Q: The target is a lipoprotein SmpA/OmlA domain-containing protein from Gammaproteobacteria.

Target sequence: MPPIKHLALPAVLTTLLAACASTQPLEDQSGTNLVDTTQPIYTLVNLHPDQQRKRLYTVNYQQDGLIPRCTQVDLQDYSNKSITFKETKTDTVYTLIRHKSSPDFAKYLQGYFGTECTATNNLTLSSLDKKGIGQGKALTGMTKEGVTLAIGFPPEHTTPSLKNNEWMYWSNRWNKFIVIFNDKGLVERIQD

Starting minibinder: SAEDLFTEEELAEIAEDGEESKEEFLQDVEEEPGLTAAQYRLIFRLMKNKGMSFYKAAQEARRS

A: Every structure and binding outcome here comes from prediction, not measurement.

Q: The binder's S21, in helix 2, rests against target R173. True or false: the S21T variant binds less tightly than the starting design.

A: False; predicted binding is roughly equal. Threonine's extra methyl group extends the contact to target W174, without clear benefit. The starting design remains the incumbent.

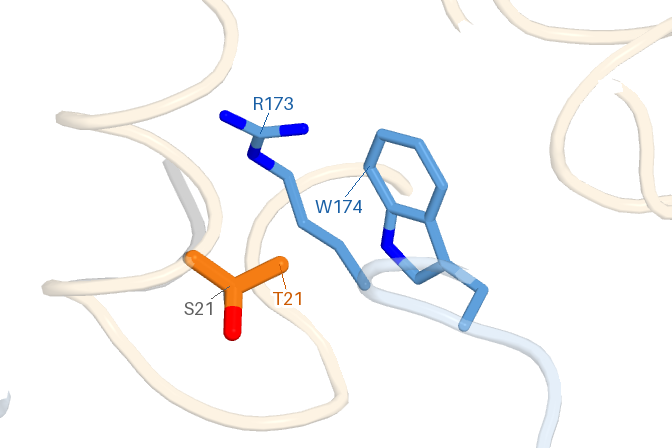
S21T beside target R173 and W174, with the old side chain gray, the new one orange and target residues blue. Each close-up shows one of several predicted models, with close polar atoms joined by dashes; some don't hold up in repeat predictions, and the text doesn't count them.

Q: F25, also in helix 2, lies against target W174. Estimate whether F25E improves, impairs or maintains binding.

A: It likely impairs it severely, and no reliable complex emerges. A charged carboxylate is probably a poor substitute for an aromatic ring beside tryptophan.

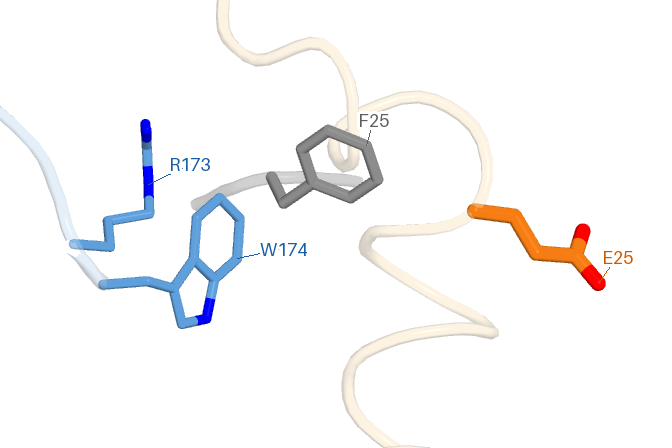
F25E laid onto the earlier design's pose, near target R173 and W174.

Q: What does F25Y do to affinity, together with N49L, where helix 3 grazes target N175?

A: Nothing meaningful; predicted affinity holds steady. Y25 still meets W174 and L49 remains peripheral. Keeping the ring seems to preserve the packing.

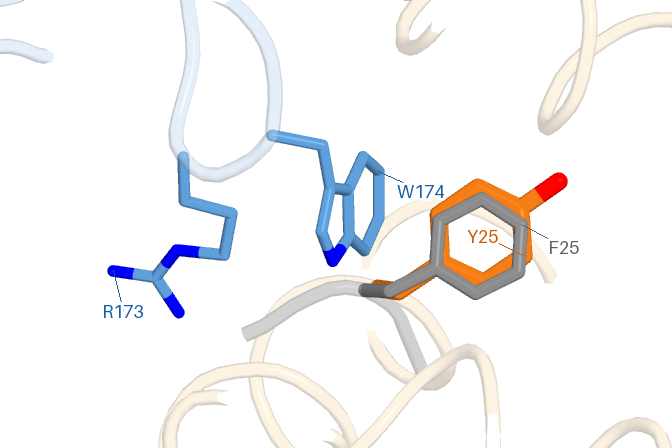
F25Y with target R173 and W174.

Q: K56, in helix 4, leans on target D64. Does K56R give the target a stronger partner?

A: No, an equivalent one is predicted. Arginine makes no consistent contact, suggesting that the lysine's contributes little.

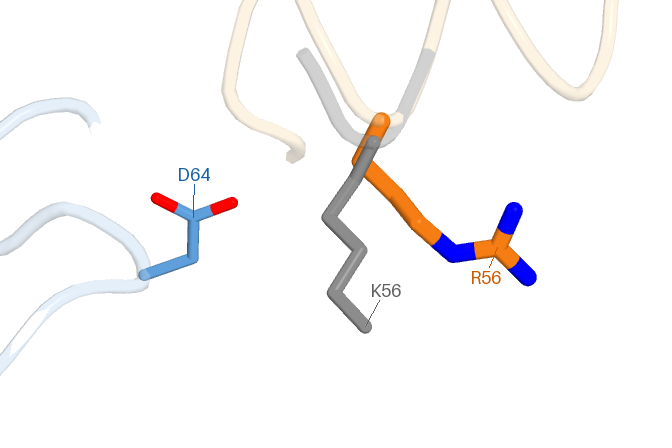
K56R with target D64.

Q: The binder's K50, in helix 3, only brushes target N175. Should I expect K50S to boost binding?

A: No, expect no change. Serine is just as marginal, so length and charge apparently matter little here.

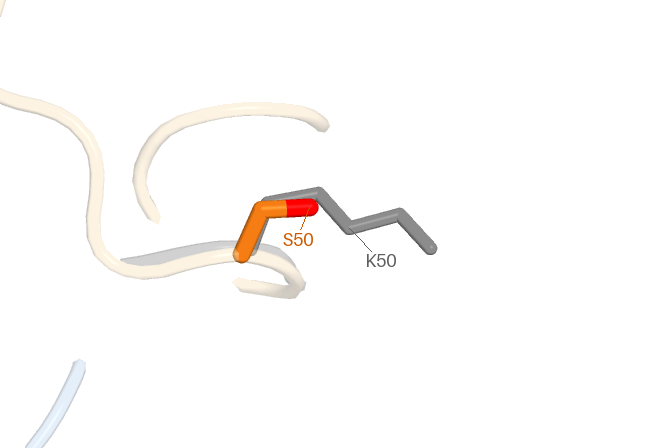
K50S, with no target residue close enough to draw.

Q: The binder's Y55, in helix 4, sits against target Q52. How does Y55R alter recognition?

A: Predicted recognition is essentially unchanged. The arginine forms a salt bridge with target D64 while binder K56 loses touch with it, perhaps just trading one contact for another.

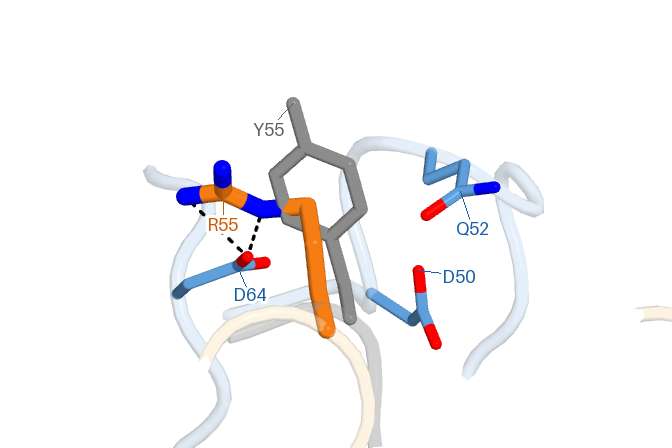
Y55R with target D50, Q52 and D64.

Q: Loop residue D17 skims target R173 and W174, and E20 in helix 2 contacts target H99. True or false: combining D17E and E20D makes binding less tight.

A: False; it is predicted to be tighter, and this variant becomes the incumbent. The longer E17 reaches target W170 and W174. The shorter D20 keeps H99 and adds packing and a salt bridge with target K100. Either mutation, or both, could explain the gain.

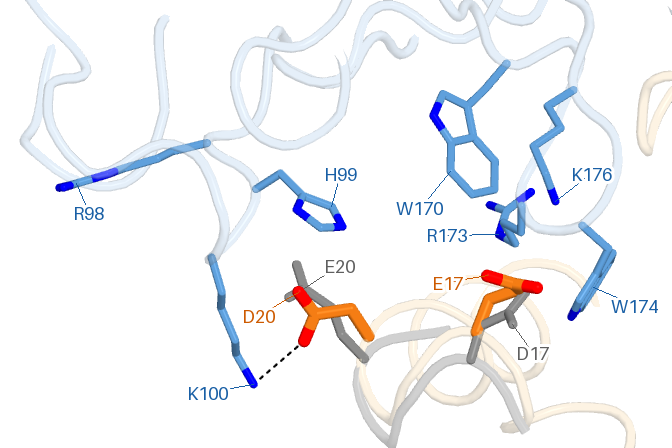
D17E and E20D among target H99, K100, W170 and W174.

Q: E24, in helix 2, packs against target Y57 and R173, hydrogen-bonds to Y61 and pairs with R173's charge. Estimate the effect of E24W on binding.

A: It likely impairs it badly, leaving no dependable pose. Tryptophan cannot supply the salt bridge and may be too bulky for this polar spot.

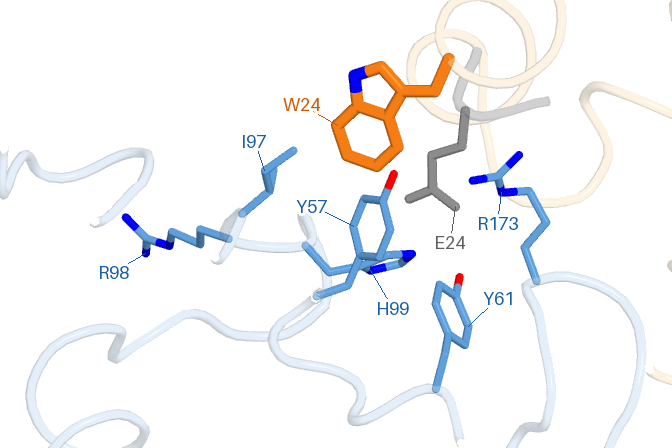
E24W amid target Y57, Y61, H99 and R173.

Q: The binder's E17 now lies against target W170 and W174. What does E17K do to affinity?

A: It lowers predicted affinity. Lysine contacts target R173 instead of the tryptophans, and binder D28 loses its salt bridge to that arginine. Positive charge plausibly suits a patch containing R173 and K176 poorly.

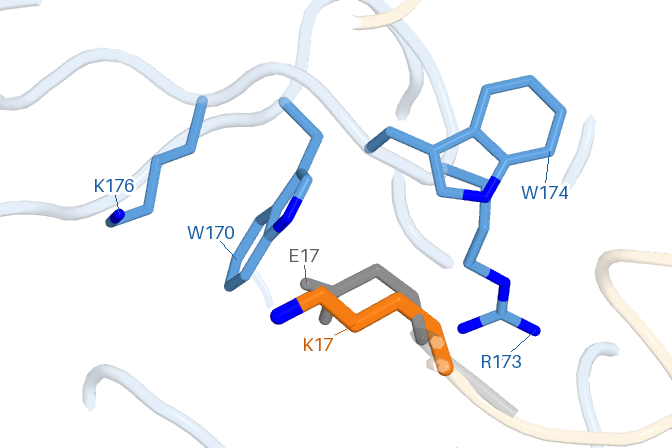
E17K with target W170, R173, W174 and K176.

Q: E16, in helix 1, hardly reaches target W174, whereas F25 presses against it. Does E16P with F25Y make a stronger partner?

A: No, a much weaker one in the prediction, with no credible docking. F25Y is tolerated in the earlier pairing, so suspicion falls on proline distorting the helix, though E16P is not tested alone.

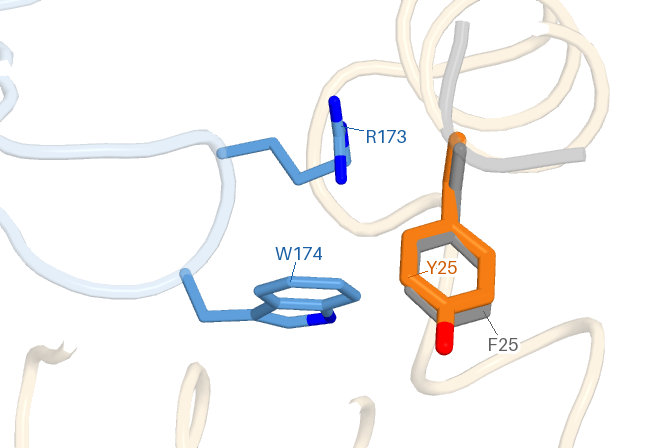
F25Y beside target R173 and W174.

Q: L5, in a loop near the binder's N terminus, has no regular target contact. Should I expect L5Y to boost binding?

A: Yes, a boost is likely, and L5Y joins the incumbent. Y5 makes no lasting contact either. Binder E24 gains packing against target Y61 and binder M47 loses packing against target N172, which does not clearly explain the improvement.

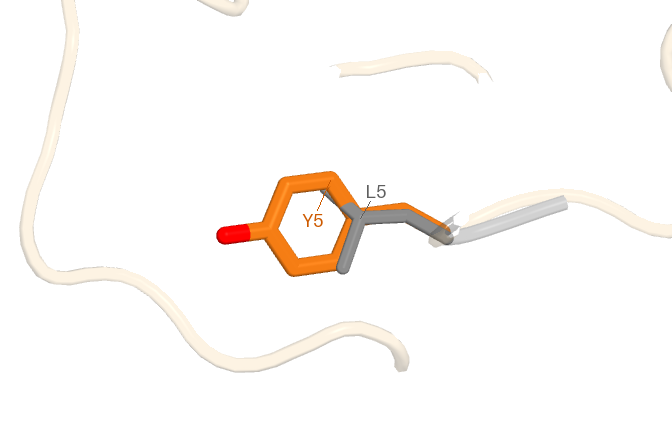
L5Y, with no target residue near enough to show.

Q: In this incumbent, E17 rests on target W174. How does reverting it with E17D alter recognition?

A: Predicted recognition worsens. Aspartate only grazes R173 and W174. Binder D20 also loses target H99 and a hydrogen bond to K100's backbone, and binder E24 loses its Y61 packing. The charge is unchanged, so glutamate's reach appears to matter.

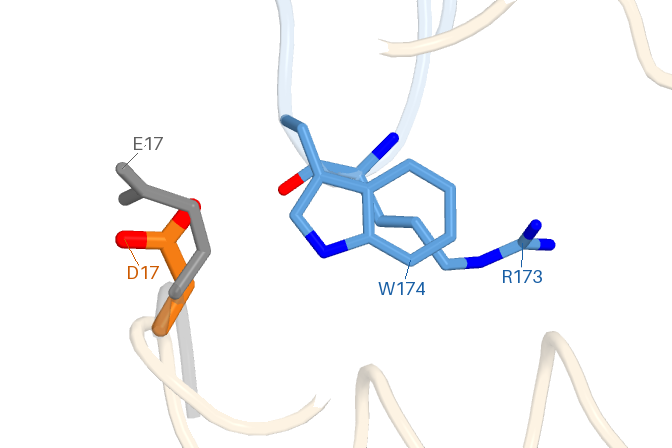
E17D with target R173 and W174.

Q: E31, in helix 2, forms salt bridges with target R53 and R55, and loop residue G51 skirts target N172 and N175. True or false: the E31Y and G51R variant binds less tightly than the incumbent.

A: True, far less tightly by prediction, with no trustworthy pose. Removing an acid that serves two arginines is a plausible cause, but the new arginine could contribute.

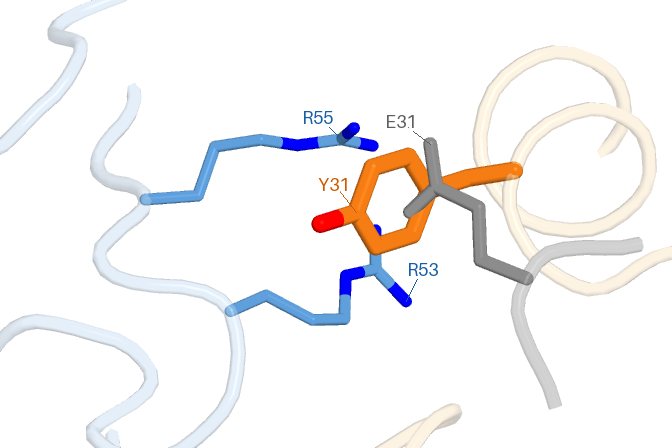
E31Y with target R53 and R55.

Q: Estimate whether G51Y alone, at that same lightly touching loop position, improves, impairs or maintains binding.

A: It likely maintains it. Tyrosine settles against target N175, so there seems to be room for bulk. That points toward E31Y in the previous variant, without ruling out arginine's charge.

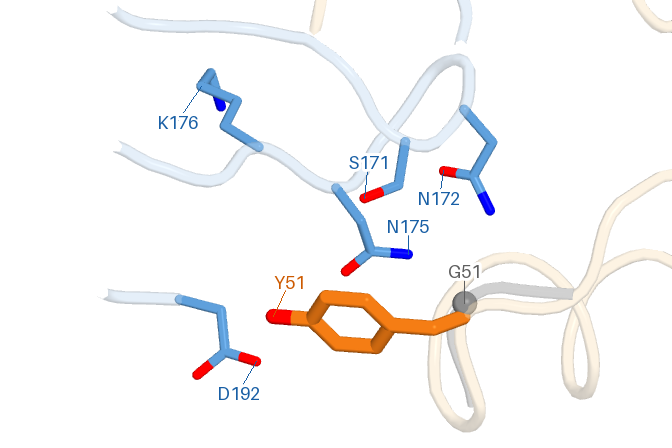
G51Y near target N172, N175 and K176.

Q: Q27, in helix 2, makes only glancing contact with target R55. What does Q27D do to affinity?

A: It is predicted to lower it. Aspartate finds no steady partner, and binder E24 loses its packing against target Y61. Aspartate's weak helix preference or crowding among the binder's acids may be responsible.

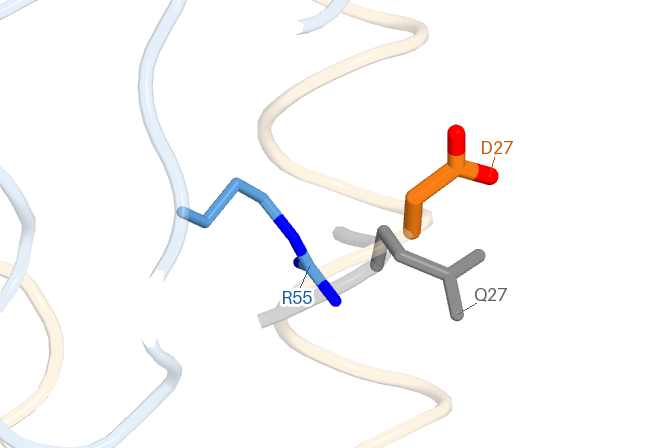
Q27D with target R55.

Q: K48, in helix 3, lies along target W174 and makes a backbone hydrogen bond with N175. Does K48D give the target a stronger partner?

A: No, a far weaker one is predicted, and the pose becomes uncertain. Lysine's long hydrocarbon stem probably covers the tryptophan as a short acid cannot, though the charge reversal may also hurt.

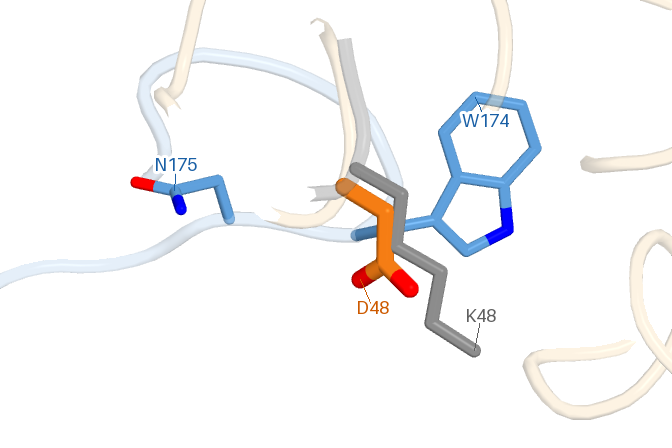
K48D with target W174 and N175.

Q: The binder's S21 still rests against target R173. Should I expect S21T to boost binding in the current incumbent?

A: Yes, a large boost is predicted, and it is kept. Threonine again touches both R173 and W174. Those same contacts bring no gain in the starting design, so the benefit seems to depend on the mutations adopted since, perhaps because E17 and T21 now flank W174 together.

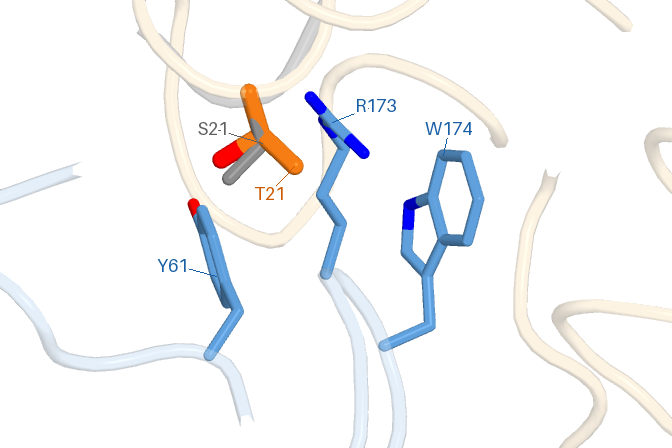
S21T with target Y61, R173 and W174.

Q: Which design is best overall?

A: This last variant, carrying L5Y, D17E, E20D and S21T. Its modelled interface is confident, and it is predicted to bind far better than the start.

Final sequence: SAEDYFTEEELAEIAEEGEDTKEEFLQDVEEEPGLTAAQYRLIFRLMKNKGMSFYKAAQEARRS

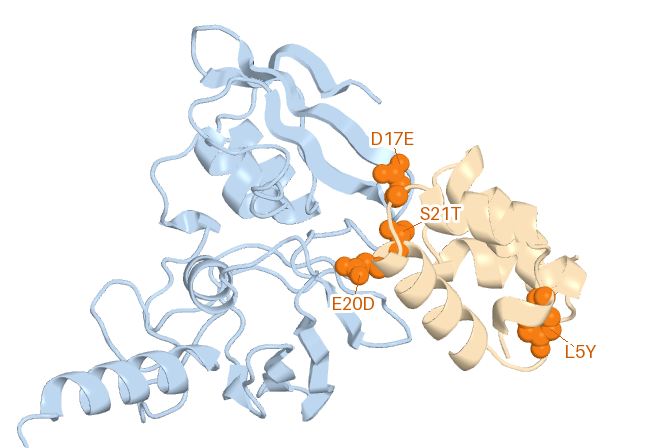
The final complex, target pale blue and binder pale orange, with side chains that differ from the start as orange spheres.

Q: What does this target want from a binder?

A: The predictions favor surrounding target W174 with hydrophobic surface: an aromatic ring at binder position 25, threonine at 21, F44, M47 and the long stems of K48 and E17.

They also favor well-placed acids facing the target's basic residues. Binder E17 pairs with K176, D20 with K100 and E24 with R173, while D28, E31 and E32 gather around R53, with D28 and E31 also reaching R55. Tyrosine at binder position 5 is favored for unclear reasons, and positions 49, 50, 51, 55 and 56 look more forgiving.

They disfavor acids at 25 or 48, aspartate at 27, lysine or aspartate at 17 and tryptophan at 24. Proline at 16 and loss of the acid at 31 are also suspect, though each appears only alongside another mutation.